The starting design is a 120-residue nanobody aimed at a helix-turn-helix domain-containing protein.

Target: MYKPPSKNLLRAARVALGFDQQKLADLSGLSVRTVYRVEKGDALLESVLEIQKALEREGIEFVDETDSKGSGIRLPKEADATHKK

Starting nanobody: QVQLQESGGGLVQPGGSLRLSCAASGSISNIYGMGWYRQTPGNQRELVATIFSDGSRKYADSLKGRFTISRENAENTVYLQMNSLKPEDTAIYYCKYLVRRGRLTYDDYWGQGTQVTVSS

Computed backbone of the complex, before any changes:
Amino acid sequence: MYKPPSKNLLRAARVALGFDQQKLADLSGLSVRTVYRVEKGDALLESVLEIQKALEREGIEFVDETDSKGSGIRLPKEADATHKK
Amino acid sequence: QVQLQESGGGLVQPGGSLRLSCAASGSISNIYGMGWYRQTPGNQRELVATIFSDGSRKYADSLKGRFTISRENAENTVYLQMNSLKPEDTAIYYCKYLVRRGRLTYDDYWGQGTQVTVSS
């Protein structure tokens, strides 16, 4: 059975991308209240999966735990769309 | 500069139907999504429905089954079909286009709003 990223990883991913909750709600097609509930761990699995999908679309990679480390995130590289060098 | 114009609002009896339209005044590239929001006095705008560029649709949970969002690509038009209307659906309805300008960079385009009133 697939296990979605934790509420803490989902929130960390949003903040790392520079999105407030309203922007993530817009990008995922959810209400801002639903984004809030997902980040509190108090939402339906469907909503969690929609948030995960939206974050992955923006370049987040969720990384599974290992024997010695918990699960994590990898951030997108700046090179593919808005790289400003 | 692109402007959005809603139409189709008005007064309707409970149980009735309305079809809202929203058209853009010019060409828009890189549309991520188009949607409808509504607002009652003293409250924040709330999501009603969104249709994304990949064709997927999302609806507010409380509105499932009564409202349908659709689009017409050739005319940059989005529609909201509202059936089985209830007095609590009374609000100003706004369309919104979400346009992607780059990774993590988006512009919001809002319409001016159209009043929907459901009253006997």

Numbering runs sequentially along each chain, without an antibody numbering scheme. The nanobody sits over the target helix carrying K23, D26 and L27. From CDR1, Y32 hydrogen-bonds to the target's L27 backbone and R57, while CDR2's F52 covers target residues L27 to G29. In CDR3, K96 and D108 form salt bridges with the target's D26 and K23, respectively.

Every structure and change in binding here comes from a computational model, and none is measured. Each trial mutates the parent, the best nanobody so far.

## Trial 1: CDR2 and CDR3

What do F52→R and R103→H do together? The variant scores below the parent. F52 lies against the target's L27, S28 and G29, whereas R103 only grazes the target. The model cannot place the variant reliably, but putting a charge on that uncharged patch is a plausible cost.

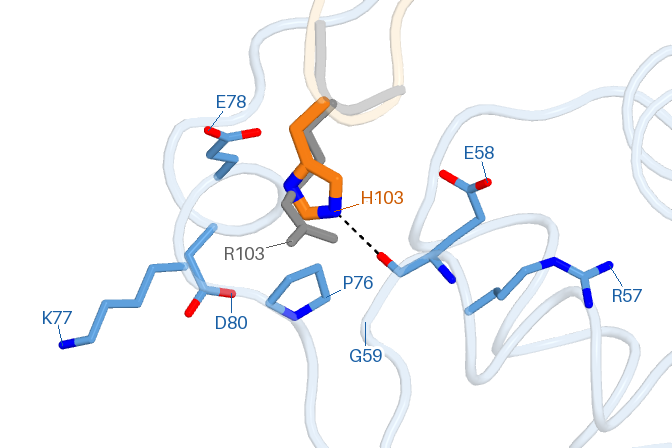
R103→H near the target's E58, P76 and D80, with the old side chain gray, the new one orange and target residues blue. Throughout, dashed lines are the polar contacts of just the one model drawn; the text follows the consensus of the predictions, so the two can differ.

## Trial 2: Positions 33 and 105

How about G33→K with T105→S? The calculation disfavors the pair. Neither original residue holds a steady contact, and the variant's placement is uncertain, so the contacts offer no explanation.

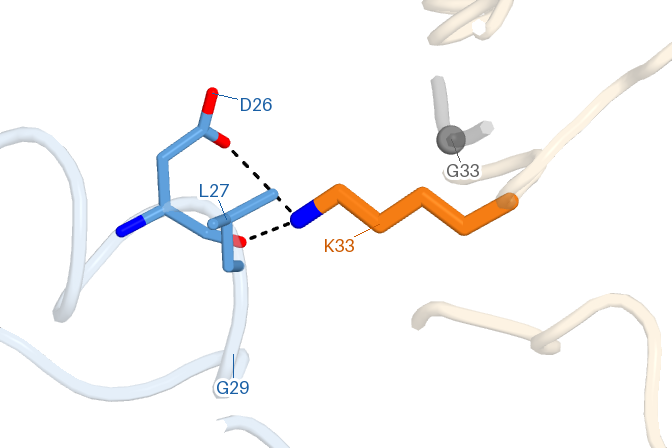
G33→K with the target's D26, L27 and G29.

## Trial 3: Asparagine at 106

What happens with Y106→N in CDR3? The modelled interaction gets weaker. Y106 rests on the target's L27 and E58 and hydrogen-bonds to the latter. No dependable pose emerges for asparagine, which is probably too small and polar to cover the leucine.

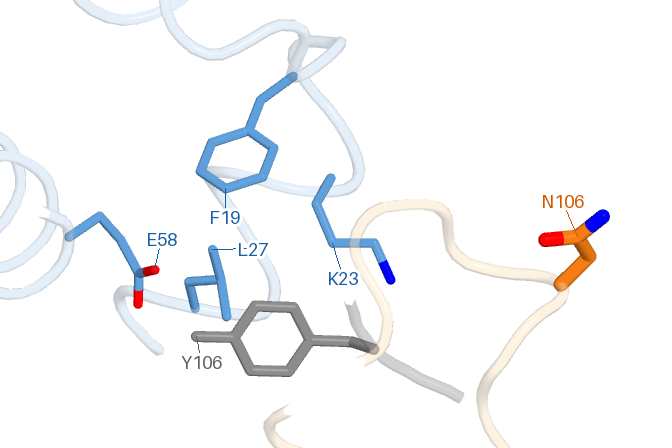
Y106→N overlaid on the parent's pose, near the target's L27 and E58.

## Trial 4: Phenylalanine at 106

And Y106→F? This scores above the parent and takes its place. The ring gives up the hydrogen bond to the target's E58 and nestles against F19, K23 and L27. These offer largely hydrocarbon surfaces, including the lysine's stem, which likely suit a nonpolar ring.

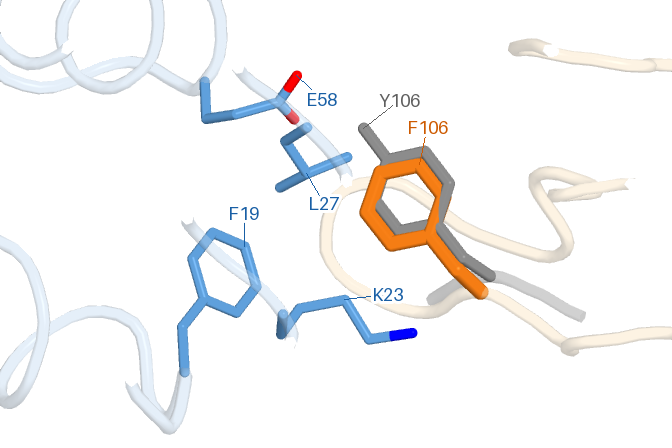
Y106→F among the target's F19, K23, L27 and E58.

## Trial 5: CDR1 and CDR2

What comes of Y32→F with F52→K? By the model, the variant is far less likely to bind. One mutation removes the hydroxyl that bonds to the target's L27 backbone and R57, and the other replaces the ring over L27 and G29 with a charge. The new pose is unresolved, and either could be responsible.

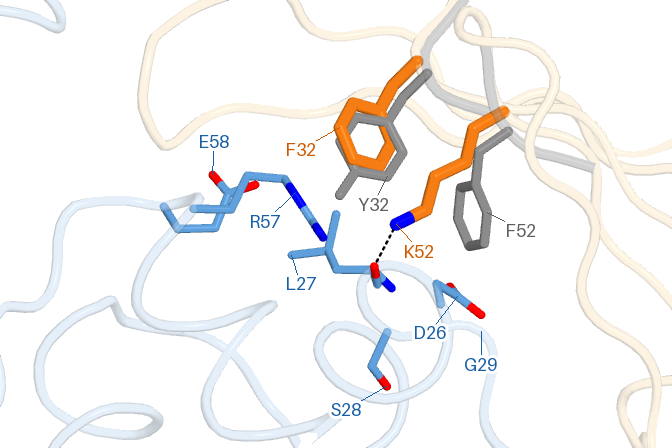
Y32→F and F52→K near the target's L27, G29 and R57.

## Trial 6: Two branched side chains

How do K58→T and L104→I fare? The calculation favors them, and both carry forward. In CDR2, T58 trades lysine's salt bridge to the target's E50 for a hydrogen bond to the G29 backbone. In CDR3, I104 keeps leucine's contact with the target's F19 but leaves L17 and A79.

Elsewhere, the nanobody's F52 and D54 engage the target's R57, while its Y37 and D108 lose their bonds to D26 and K23, respectively. A short polar side chain may fit the target's loop better, though neither mutation is tested alone.

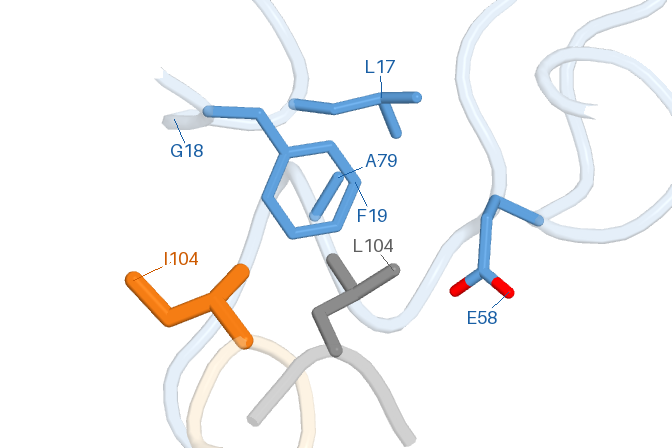
L104→I beside the target's L17, F19 and A79.

## Trial 7: Positions 32 and 98

What follows from Y32→R with L98→I? The score falls far below the parent's. R32 forms a salt bridge with the target's E58, abandoning tyrosine's bonds to the L27 backbone and R57. I98 keeps leucine's contact with the target's D26 and adds L27. The whole nanobody shifts, suggesting that the new salt bridge cannot replace tyrosine's hold.

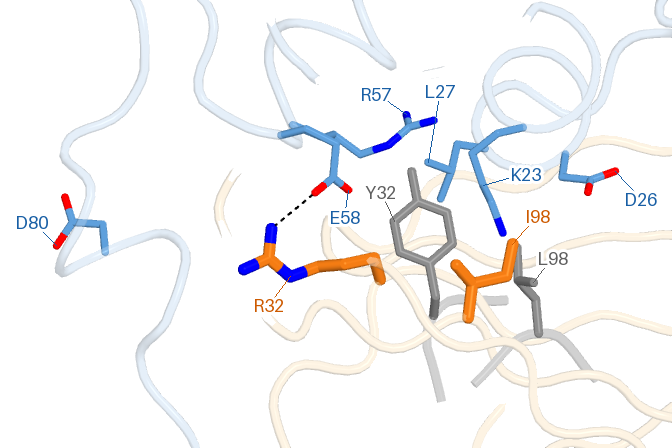
Y32→R and L98→I with the target's D26, L27, R57 and E58.

## Trial 8: All three loops

What about G33→S, S56→R and T105→H? The modelled interaction strengthens, making this the new parent. Positions 33 and 105 make no steady contact before or after. Where serine only brushed the target's R57, R56 lies against it despite their like charges. The nanobody's D54 loses its salt bridge to that arginine, and R103 gains a hydrogen bond to the target's L17 backbone. These contacts do not clearly explain the gain.

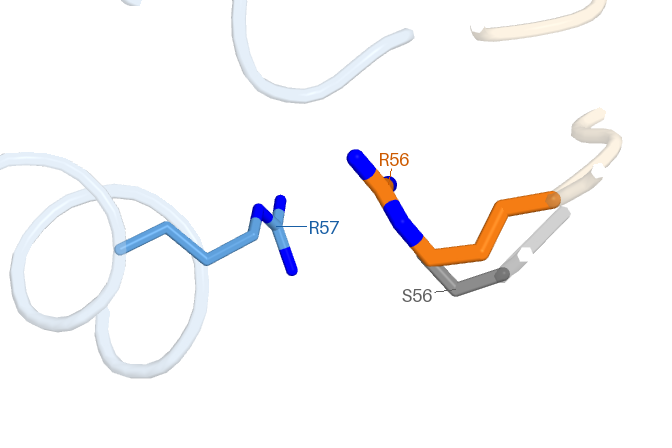
S56→R next to the target's R57.

## Trial 9: Swapping tyrosine and arginine

Where do Y32→R and R100→Y lead? The calculation strongly disfavors them. In the parent, Y32 bonds to the target's L27 backbone and R100 pairs with its E58. The variant finds no convincing position, perhaps because both attachments are disturbed at once.

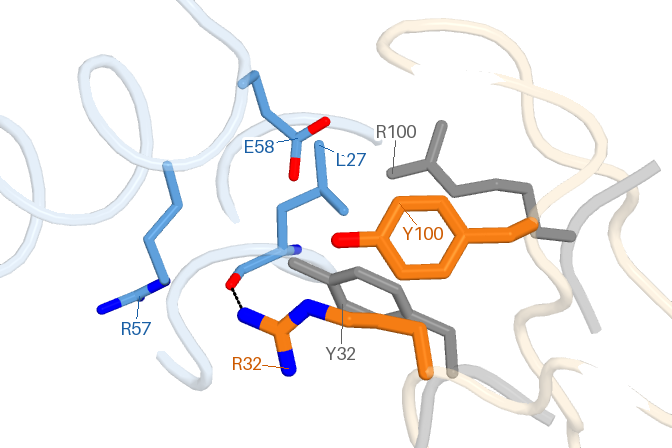
Y32→R and R100→Y near the target's L27, R57 and E58.

## Trial 10: Smaller side chains

What is the effect of R56→T with I104→G? The variant is less likely to bind, by the model. T56 only skims the target around R57. G104 makes backbone hydrogen bonds to the target's K23 and E58 but has no side chain to cover F19, and R103 loses its bond to the target's L17. The lost hydrophobic contact may outweigh the new bonds.

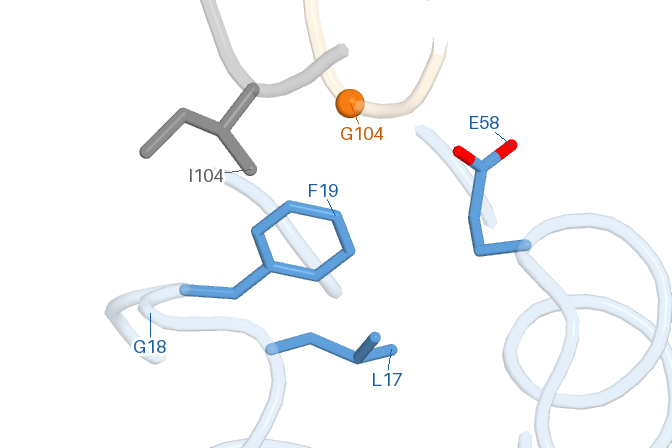
I104→G near the target's L17, F19 and E58.

## Trial 11: Serine at 56

What does the reversion R56→S do alone? It scores level with the parent, which stays. Serine hardly reaches the target's R57, while the nanobody's Y32 and F52 regain contact with it. This suggests that trial 8's gain comes from G33→S, T105→H or both, and that I104→G is the likelier cost in trial 10.

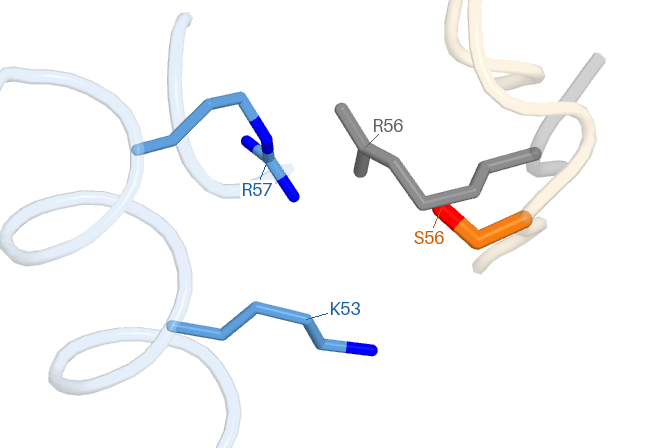
R56→S with the target's K53 and R57.

## Trial 12: Phenylalanine at 32

How does Y32→F do by itself? The modelled interaction becomes much weaker. The ring still touches the target's L27 but cannot hydrogen-bond to its backbone. The pose shifts, and the nanobody's L98 and R103 lose their holds on the target's D26 and L17. Since only a hydroxyl is removed, that group appears to keep the interface in register.

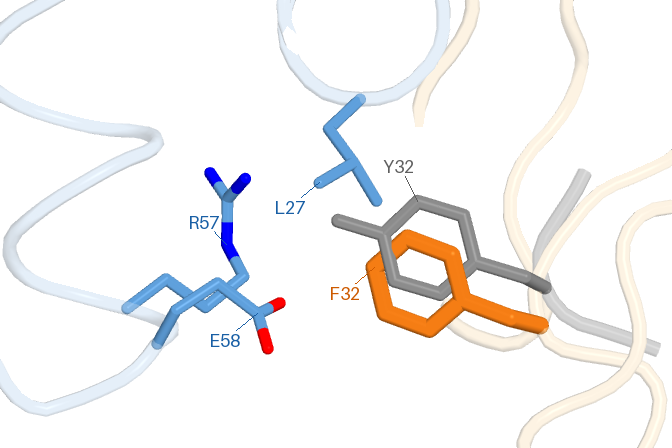
Y32→F beside the target's L27, R57 and E58.

## Trial 13: Two aromatic positions

And Y32→A with F106→L? This variant scores far below the parent, with no trustworthy pose. Both original rings touch the target's L27. Alanine loses the ring and the hydroxyl at 32, which could account for the drop whatever leucine does.

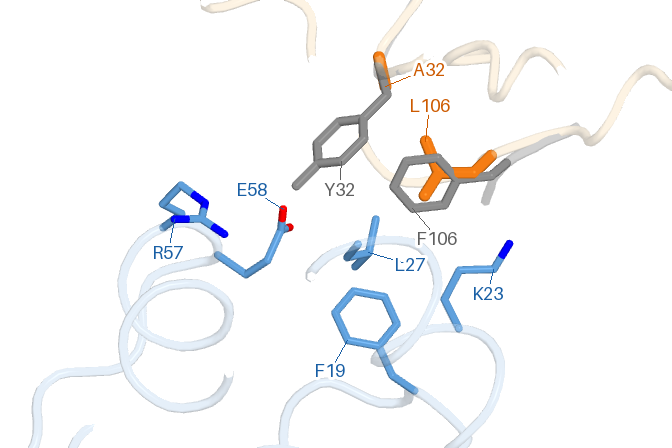
Y32→A and F106→L overlaid on the parent's pose, around the target's K23 and L27.

## Trial 14: Along CDR3

What happens with L98→A, R103→Y and I104→F? By the model, binding becomes much less likely. The original residues meet the target at D26, at L17 and A79, and at F19, respectively. Shrinking one and making two aromatic may spoil the loop's fit, but the variant's placement is too uncertain to tell.

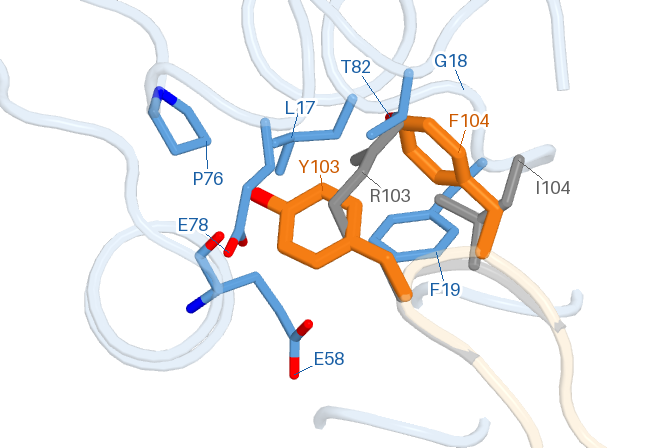
R103→Y and I104→F overlaid on the parent's pose, near the target's L17 and F19.

## Trial 15: Positions 50, 98 and 103

How about T50→V, L98→N and R103→Y? The calculation again heavily disfavors the set, and no pose stands out. T50 only grazes the target's G29, so disturbing L98 against the target's D26 or R103 at its L17 seems more consequential. Both positions also change in trial 14, so their effects remain entangled.

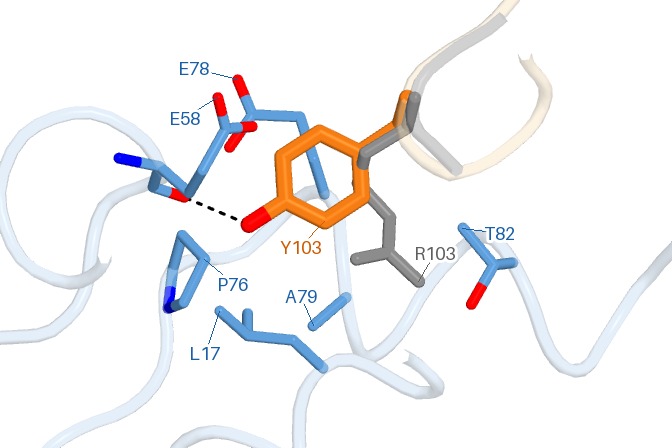
R103→Y near the target's L17, P76 and A79.

## Trial 16: The end of CDR3

What do F106→L and D108→S do? The modelled interaction is essentially unchanged, and the parent stays. Leucine covers the target's K23 and L27 as phenylalanine does. Serine removes a negative charge near the target's D26 and makes no steady contact, while the nanobody's I104 gains a backbone bond to K23. Position 106 seems to accept a nonaromatic hydrophobe, although the mutations could offset each other.

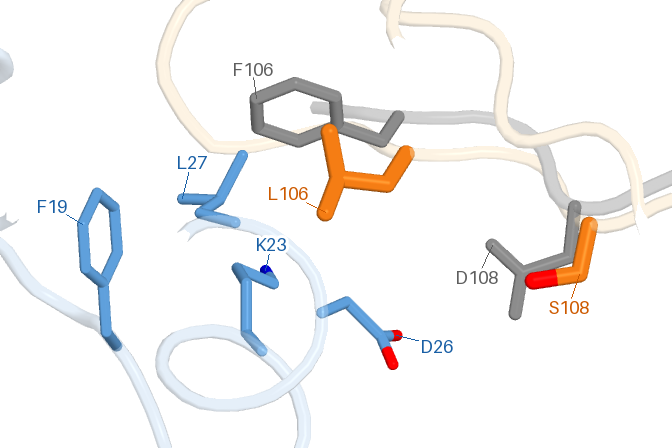
F106→L and D108→S with the target's K23, D26 and L27.

## Trial 17: Leucine at 32

What about Y32→L? It scores far below the parent, and the model cannot settle on a pose. Leucine is hydrophobic but cannot make tyrosine's hydrogen bond to the target's L27 backbone, which fits the result with phenylalanine.

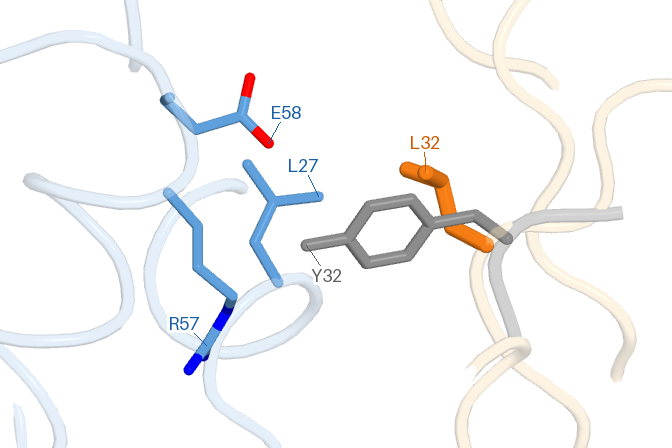
Y32→L overlaid on the parent's pose, near the target's L27 and R57.

## The resulting design

The best design comes from trial 8 and carries G33→S, S56→R, K58→T, L104→I, T105→H and Y106→F. It scores far above the start, with moderate confidence in its predicted interface.

Final nanobody: QVQLQESGGGLVQPGGSLRLSCAASGSISNIYSMGWYRQTPGNQRELVATIFSDGRRTYADSLKGRFTISRENAENTVYLQMNSLKPEDTAIYYCKYLVRRGRIHFDDYWGQGTQVTVSS

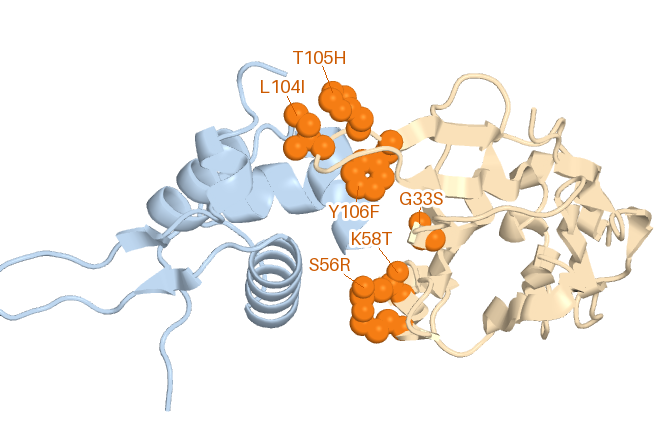
The final complex, with the target pale blue, the nanobody pale orange and mutated side chains as orange spheres.

## What this target wants

The predictions most clearly favor tyrosine at nanobody position 32, its ring on the target's L27 and its hydroxyl bonded to that residue's backbone. They also favor a sizeable hydrophobe at 106, over the target's K23 and L27.

Evidence from combined mutations supports keeping F52 over the target's L27 to G29, T58 at the G29 backbone, I104 against F19, and L98, R100 and R103 in CDR3. The nanobody's K96 pairs with the target's D26 but is untested. Position 56 accepts serine or arginine, and the apparent benefit of S33 and H105 together remains unexplained.

The calculations argue against replacing Y32 or putting a small polar residue at 106 and, less conclusively, against a positive charge at 52 or glycine at 104.